User: The target is the DUF2384 domain-containing protein from Persicirhabdus sediminis.
Target sequence: MSSATLQQGLAFTLVENIKQKLACTDQEMASALGISLSTYARLKRTPNSSISQISSEKIYRILSAINTAYQTFDSEEDAELWLKYPSAELAGIPAHILLHEPGTTKVIQELRKIQQGVFA
Starting binder sequence: MTLEELKERLRELIELNYEAYTELAQIVQALKEQRARADDEEAREEVDEEMREFKKGQRPILREIHDLIDEVSERIEEAEAAQ

In silico complex, binder last:
């Protein structure tokens, strides 16, 4: 991800798309972005709103975990379901765990372990 | 079922989910590697068909596990709320 991309605030519609994929609440997503729920609500009702560069960086890390899941299962549907059901190895639901560091990294590491369990 | 029996059943279902997804990923990764090594478009299409058939067979298994997790989780929540 380029430095120029990080300096451009992401459209709030992307945030809502990610919230839908993860089936999390406005409060959970606001917390993940590092903003108040009232700020989240304002962005939601404002046409063409964008999030800050700092919040955008957090979204890019979350997307990295989601994309790793897509690659692992070669299916958005299967990956999104895996994210939404409890994981014994993570001791929780990956979609909730990935919202904050170090949980984002832990979800990526678990997916890599799952990929590396392939045998002939 | 008692609350403790429900919790043990949930642990078993979560492990089954892990095993099912590990198998899914293992086969998917193997097929992706086979596709990358394919020499022409016909060979790639044969791998794509094998991938589709594999996923078609796996989806109902995963759905059943998830439905059972949902049911047992709801019963646990109900039992804990009644205390």
């Amino acid at each position: 991800m380029s430095s120029a991309t990080l300096q451009q605030g992401l459209a709030f519609t992307l945030v809502e798309n990610i919230k839908q994929k993860l089936a999390c609440t406005d409060q959970e997503m606001a917390s993940a972005l590092g903003i108040s729920l009232s700020t989240y609500a304002r962005l939601k009702r404002t046409p063409n709103s964008s999030i800050s560069q700092i919040s955008s960086e957090k979204i890019y890390r979350i997307l990295s975990a989601i994309n790793t899941a897509y690659q692992t299962f070669d299916s958005e549907e299967d990956a999104e379901l895996w994210l939404k059901y409890p994981s014994a190895e993570l001791a929780g639901i990956p979609a909730h765990i990935l919202l904050h560091e170090p949980g984002t990294t832990k979800v990526i590491q678990e997916l890599r372990k799952i990929q590396q369990g392939v045998f002939a | 079922m008692t609350l403790e029996e429900l919790k043990e059943r949930l642990r078993e279902l979560i492990e089954l989910n892990y095993e099912a997804y590990t198998e899914l990923a293992q086969i998917v990764q193997a097929l992706k590697e086979q596709r990358a090594r394919a020499d022409d478009e016909e060979a790639r299409e044969e791998v794509d068909e094998e991938m589709r058939e594999f996923k078609k067979g796996q989806r109902p298994i995963l759905r059943e596990i998830h439905d059972l997790i949902d049911e047992v989780s709801e019963r646990i929540e109900e039992a804990e709320a009644a205390q």
The structures and the outcomes discussed here are all computed predictions, and no experiment has tested them.

User: Can you tell me whether Y21F/K55R improves or worsens binding to the target?

Model: It is predicted to improve it, so both replacements carry forward into the parent sequence. Position 21 is in the binder's first helix, where Tyr21 packs against the target's Phe73 and Trp82 and hydrogen-bonds to the backbone of Asp78 and Trp82. Phe21 gives up those hydrogen bonds but adds Leu81 to its packing. On the second helix, Lys55 has a salt bridge with target Asp74; Arg55 keeps it and adds one with Asp78, plus a hydrogen bond to the backbone of Phe73. A likely reason is that a purely nonpolar ring suits this greasy patch while arginine suits the acidic pair, though the two effects can't be separated.

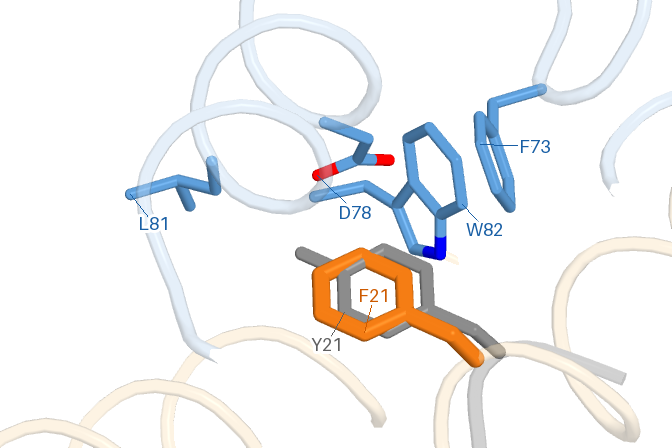
Y21F, with the old side chain in gray, the new one in orange and the target's Phe73, Asp78, Leu81 and Trp82 in blue. In every panel, a dashed line is a polar contact in that particular model; a bond that most other predictions lack is treated as absent in the text.

User: Is the A25L/Q29G/H66Q/D70E variant worth pursuing for binding?

Model: No, it is predicted to bind far worse than the parent sequence. In the parent, Ala25 sits against target Phe73, and Gln29, one turn along the same helix, hydrogen-bonds to the backbone of Gln71 and Thr72 and packs on Gln115. On helix 2, His66 packs on Leu81 and Tyr85, and Asp70 hydrogen-bonds to Tyr85. The model can't place this variant reliably, so there are no new contacts to read. Glycine has no side chain to replace glutamine's hydrogen bonds, which may contribute, but four replacements came together and none can be singled out.

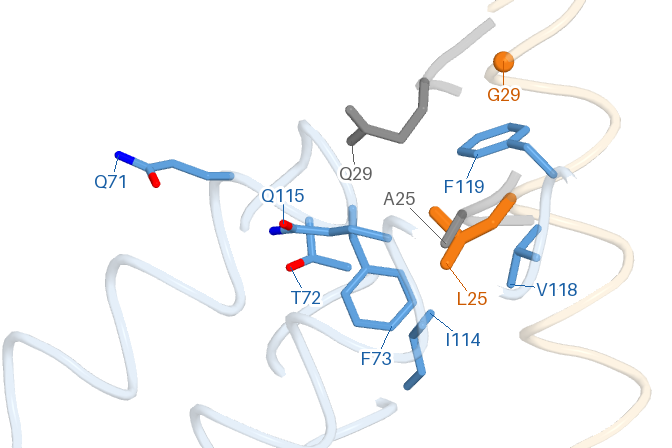
A25L and Q29G, shown near the target's Gln71, Thr72, Phe73, Ile114, Gln115, Val118 and Phe119.

User: Does the L24N/V28L/D70E variant enhance binding of the binder to the target?

Model: No, it is expected to reduce binding greatly. Leu24 on helix 1 packs against the target's Phe73 and Asp78, and Val28, a turn later, makes only light contact with Thr72, Phe73 and Asp74. Asp70 again holds Tyr85. The variant has no trustworthy predicted placement, so its contacts are unknown. Asparagine is polar where leucine met an aromatic ring, a plausible part of the problem, but the other two replacements may matter as much.

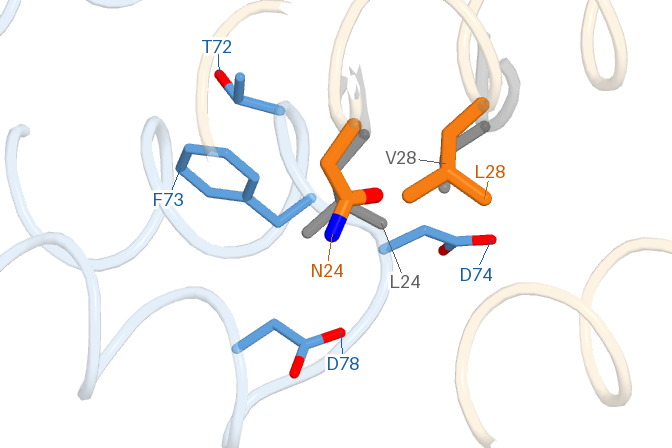
L24N and V28L, shown near the target's Thr72, Phe73, Asp74 and Asp78.

User: Can you tell me whether I14T/E15Q/Y18N/M51K improves or worsens binding to the target?

Model: The prediction is that it improves it, and all four replacements join the parent sequence. Near the start of helix 1, Ile14 packs on target Pro86 and Ala88; Thr14 keeps both and reaches Ser87. Gln15 only grazes Ala88, where Glu15 had no lasting contact. Asn18 loses Tyr18's packing on Glu89 and Phe119, but neighbouring Asn17 now hydrogen-bonds to the backbone of Pro86. On helix 2, Met51 scarcely met Asp74, while Lys51 forms a salt bridge with it, as Arg55 lets go of that residue's charge and keeps Asp78's. The new charge pairing is the clearest gain, though nothing isolates it as the cause.

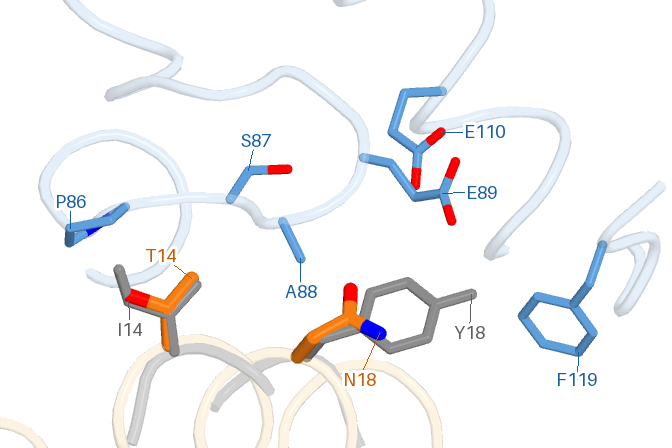
I14T and Y18N, shown near the target's Pro86, Ser87, Ala88, Glu89, Glu110 and Phe119.

User: Is the L24I/Q29K variant worth pursuing for binding?

Model: Not for binding; it is predicted to be about level with the parent sequence, which stays as it was. Ile24 touches target Phe73 and Asp78 more lightly than Leu24 does. Lys29 trades glutamine's hydrogen bonds to the backbone of Gln71 and Thr72 for one to the backbone of Gln115. Elsewhere, Phe21 gains packing on Asp78 and Gln26 a hydrogen bond to the backbone of Gln115, while Asn17 loses its bond to Pro86 and Thr22 its packing on Phe119. These gains and losses may roughly cancel.

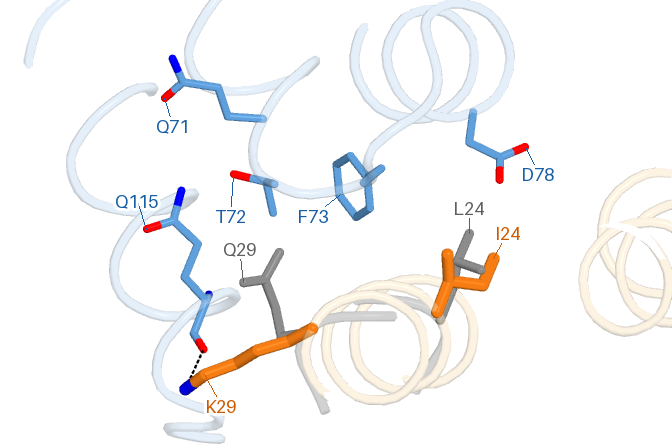
L24I and Q29K, shown near the target's Gln71, Thr72, Phe73, Asp78 and Gln115.

User: Does the Q15R/V28T/R55H/D70T variant enhance binding of the binder to the target?

Model: No, the model expects it to reduce binding by a wide margin. Arg55 in the parent hydrogen-bonds to the backbone of Phe73 and Asp74 and pairs with the charge of Asp78. Val28 packs on Asp74, Asp70 holds Tyr85, and Gln15 merely brushes Ala88. No dependable pose exists for the variant. Histidine is shorter than arginine and often uncharged, so a weaker hold on the acidic residues is a reasonable guess, but the replacements at 15, 28 and 70 blur the cause.

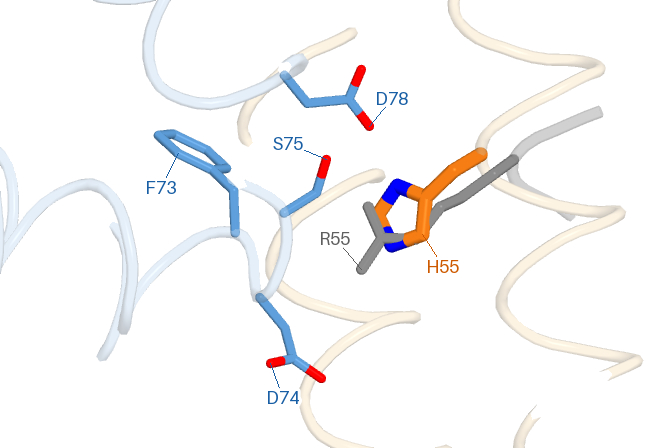
R55H, shown near the target's Phe73, Asp74, Ser75 and Asp78.

User: Can you tell me whether N18T/E33A/P60A improves or worsens binding to the target?

Model: It is predicted to improve it, and the three replacements become part of the parent sequence. Asn18 had no lasting contact; Thr18 packs on the target's Ala88 and hydrogen-bonds to its backbone. Positions 33, late in helix 1, and 60, in helix 2, touch nothing on the target before or after. Arg59 gains a hydrogen bond to Ser75 and a salt bridge with Glu77, and Arg55 packs on Asp78, while Lys32 loses its contacts with Gln71 and Asp74. Threonine's mix of a methyl and a hydroxyl fits its new contacts, but removing Pro60 from a helix could also help.

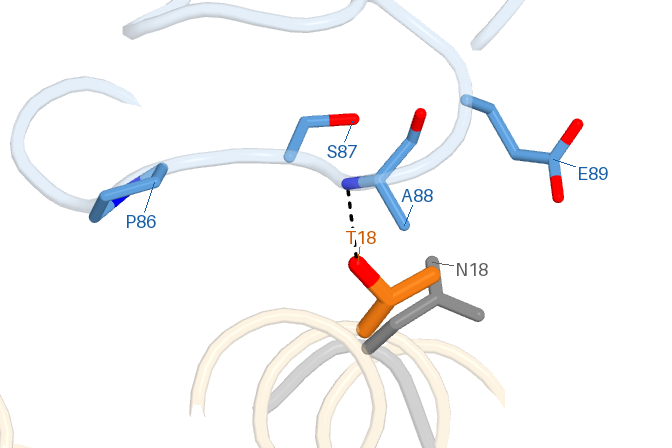
N18T, shown near the target's Pro86, Ser87, Ala88 and Glu89.

User: Is the N17R/T18P/A25G variant worth pursuing for binding?

Model: No, it is predicted to bind far worse. It replaces Asn17, which hydrogen-bonds to the backbone of Pro86; Thr18, which holds Ala88; and Ala25, which packs on Thr72 and Phe73. The variant can't be positioned with any confidence. Proline inside a helix, and glycine to a lesser degree, tend to destabilize it, so helix 1 itself may suffer. That is an inference about the group, not proof against any one replacement.

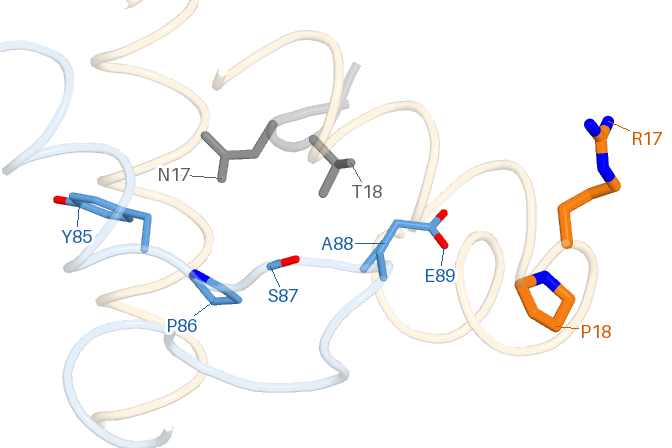
N17R and T18P, laid onto the earlier design's pose beside the target's Tyr85, Pro86, Ser87, Ala88 and Glu89.

User: Does the F21D/Q26Y/V28D/Q29R variant enhance binding of the binder to the target?

Model: No, a large loss of binding is predicted. Phe21 packs among the target's Phe73, Leu81 and Trp82, Val28 lies against Asp74, Gln29 bonds to the backbone of Gln71 and Thr72, and Gln26 lightly touches Ile114, Gly117 and Phe119. The new pose is too uncertain to interpret. Two of the replacements put negative charge on a face that meets greasy side chains and Asp74, which is likely to be unfavorable, though the effects aren't separated.

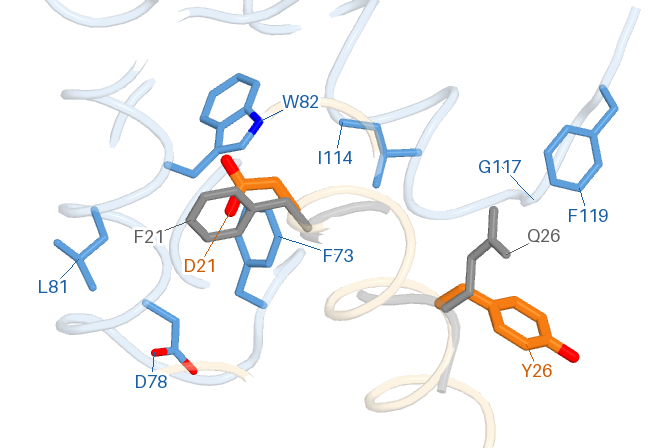
F21D and Q26Y, laid onto the earlier design's pose beside the target's Phe73, Asp78, Leu81, Trp82, Ile114, Gly117 and Phe119.

User: Can you tell me whether L24F/H66I improves or worsens binding to the target?

Model: It is predicted to worsen it. Ile66 keeps His66's packing on the target's Leu81 and Tyr85, but Phe24 holds on to neither Phe73 nor Asp78. Asn17's bond to Pro86, Arg55's packing on Asp78 and Ile69's packing on Pro86 also go; new contacts from Lys32 to Asp74 and Gln58 to Asp78 evidently don't compensate. Phenylalanine may simply be too bulky for leucine's place, although H66I can't be cleared of blame.

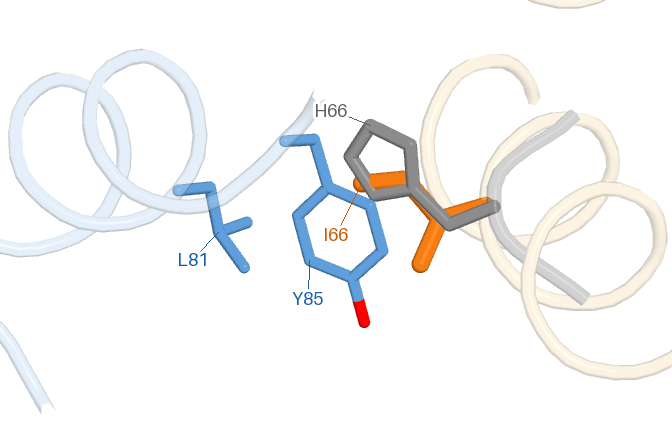
H66I, shown near the target's Leu81 and Tyr85.

User: Is the T14K/F21Y/K32R/H66A variant worth pursuing for binding?

Model: No, the prediction is much worse binding. In the parent sequence, Thr14 packs on Pro86, Ser87 and Ala88, Phe21 on Phe73, Leu81 and Trp82, and His66 on Leu81 and Tyr85; Lys32 hardly meets Gln71 and Asp74. No reliable pose is available for comparison. Alanine is too small to fill histidine's place, and lysine brings a charge to a mostly nonpolar spot. Either could hurt, and so could the return of tyrosine at 21.

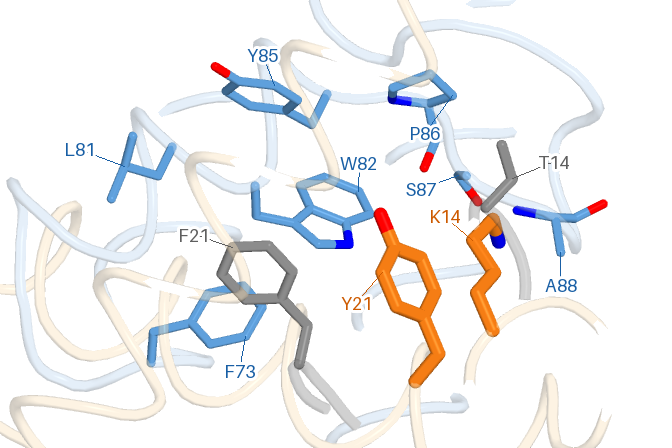
T14K and F21Y, laid onto the earlier design's pose beside the target's Phe73, Leu81, Trp82, Tyr85, Pro86, Ser87 and Ala88.

User: Does the L24K/D70R variant enhance binding of the binder to the target?

Model: No, it is predicted to reduce binding. Lys24 gains a salt bridge with the target's Asp78 but gives up leucine's packing on Phe73. Arg70 keeps the hydrogen bond to Tyr85 without the packing that Asp70 had, and Arg55 no longer packs on Asp78. One reading is that the extra charge pairing doesn't repay the lost nonpolar contact, with D70R a possible contributor.

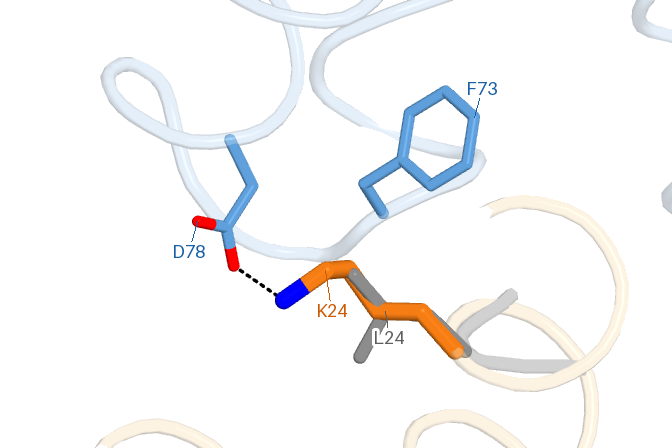
L24K, shown near the target's Phe73 and Asp78.

User: Can you tell me whether F21M/D39T improves or worsens binding to the target?

Model: Neither; it looks neutral in the predictions, and the parent sequence stands. Met21 packs on the same Phe73, Leu81 and Trp82 as Phe21. Position 39, in the loop between the helices, has no lasting target contact either way. Thr22 and Gln26 gain contacts with Ile114, while Val28 loses Asp74. Methionine is also large and nonpolar, which probably explains why it is tolerated.

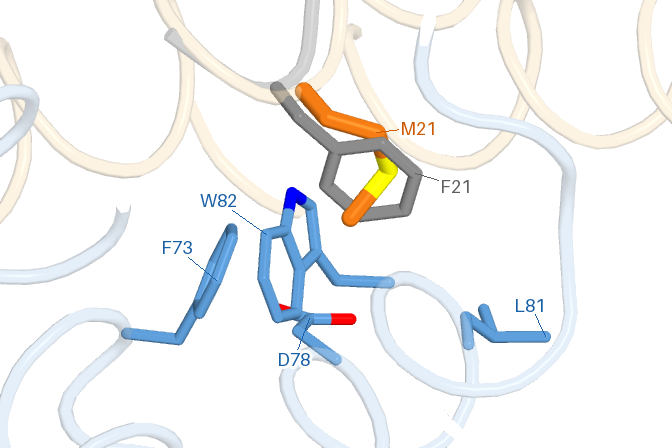
F21M, from the F21M/D39T variant, near the target's Phe73, Asp78, Leu81 and Trp82.

User: Is the T14I/F21M variant worth pursuing for binding?

Model: Not for binding; it is expected to match the parent sequence. Ile14 covers Pro86, Ser87 and Ala88 just as Thr14 does. Met21 keeps Phe73 and Trp82 but not Leu81. Contacts with Ile114 again appear from Thr22 and Gln26, and Val28 again leaves Asp74. Since isoleucine was the starting residue at 14, its near-equal showing suggests that threonine there isn't essential.

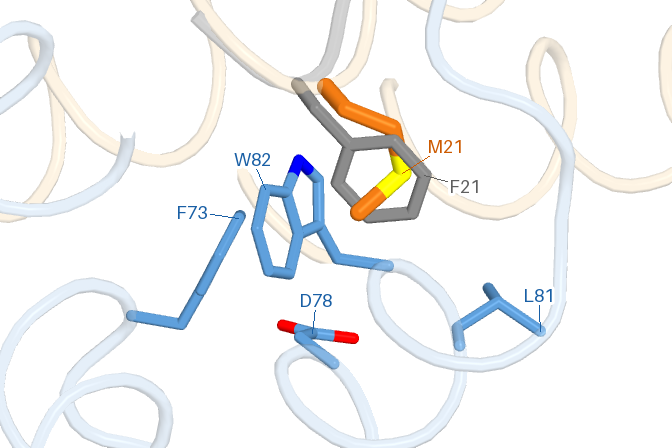
F21M, from the T14I/F21M variant, near the target's Phe73, Asp78, Leu81 and Trp82.

User: Does the F21R/L24V/K32R/H66N variant enhance binding of the binder to the target?

Model: No, binding is predicted to fall sharply. The replacements affect Phe21's packing on Phe73, Leu81 and Trp82, Leu24's on Phe73 and Asp78, and His66's on Leu81 and Tyr85, along with Lys32's slight contacts. The variant's placement is unresolved. A charged arginine is a poor match for the greasy patch that Phe21 occupies, a likely factor among several.

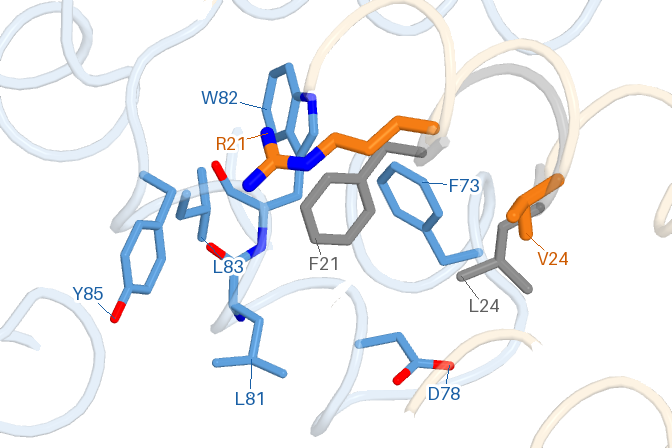
F21R and L24V, laid onto the earlier design's pose beside the target's Phe73, Asp78, Leu81, Trp82, Leu83 and Tyr85.

User: Can you tell me whether T14V/F21M/K56E improves or worsens binding to the target?

Model: Neither, according to the prediction; it is about equal to the parent sequence. Val14 and Met21 keep every packing partner of the residues they replace, and position 56 on helix 2 makes no steady contact as lysine or glutamate. Thr22 and Gln26 pick up Ile114, while Val28 loses Asp74 and Ile69 loses Pro86. Preserved nonpolar packing at 14 and 21 fits the level result.

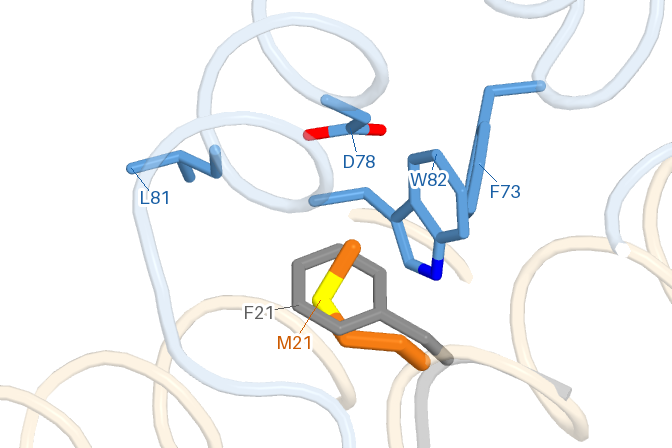
F21M, from the T14V/F21M/K56E variant, near the target's Phe73, Asp78, Leu81 and Trp82.

User: Is the R59N/H66Y/D70F variant worth pursuing for binding?

Model: No, it is predicted to bind far worse. Arg59 on helix 2 has salt bridges with the target's Glu77 and Asp78 and a hydrogen bond to Ser75; Asn59 retains only a hydrogen bond to Asp78. Tyr66 still packs on Leu81 and Tyr85 and even adds a hydrogen bond to Tyr85, but Phe70 loses Asp70's contacts with that residue. Uncharged asparagine can't form arginine's salt bridges, so that loss probably counts, alongside the one at 70.

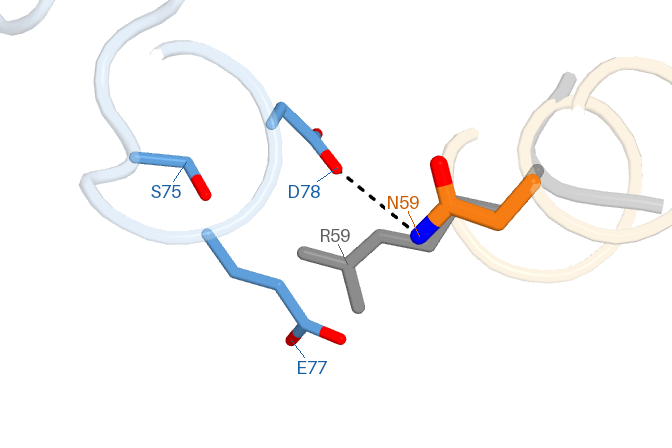
R59N, shown near the target's Ser75, Glu77 and Asp78.

User: Which sequence ends up best overall?

Model: The N18T/E33A/P60A variant, which also carries Y21F, K55R, I14T, E15Q and M51K. It is predicted to bind far better than the starting sequence.
Final binder sequence: MTLEELKERLRELTQLNTEAFTELAQIVQALKAQRARADDEEAREEVDEEKREFRKGQRAILREIHDLIDEVSERIEEAEAAQ

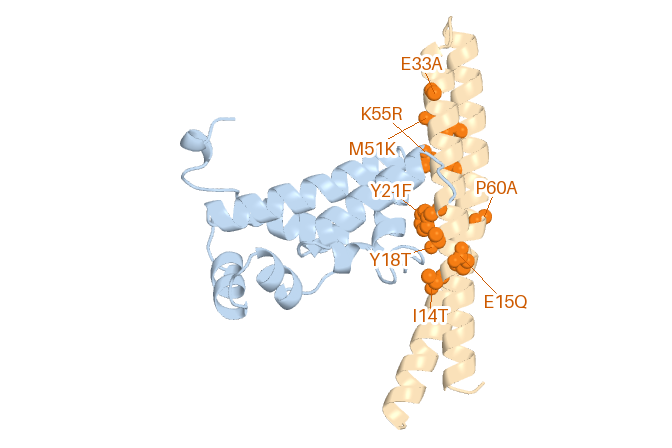
The whole final complex, with the target in pale blue, the binder in pale orange and the side chains that differ from the start as orange spheres.

User: So what does this target want from a binder?

Model: The predictions favor two helices that combine nonpolar packing with positive charge. On helix 1, position 21 needs a large nonpolar side chain against Phe73, Leu81 and Trp82: phenylalanine or methionine serves, while aspartate and arginine appear only in losing variants. Position 24 favors leucine, with isoleucine tolerated; asparagine, valine, phenylalanine and lysine all sit in variants that lose. Alanine at 25 and valine at 28 are best kept, on grouped evidence only. Position 14 accepts threonine, isoleucine or valine beside Pro86 and Ala88, but lysine there comes with a loss.

Polar side chains that reach the target's backbone also help: Asn17, Thr18 and Gln29, though lysine at 29 is tolerated. On helix 2, Lys51, Arg55 and Arg59 answer the acidic Asp74, Glu77 and Asp78, so positive charge belongs there. His66 and Asp70 meet Tyr85, and every variant that changes either one is predicted to be worse, always with other replacements present.

What to avoid, then, is charge in the greasy patch, proline within helix 1, and loss of the positive charges facing the acidic residues. Because most replacements were tested in groups, these are leanings to test one at a time, not settled rules.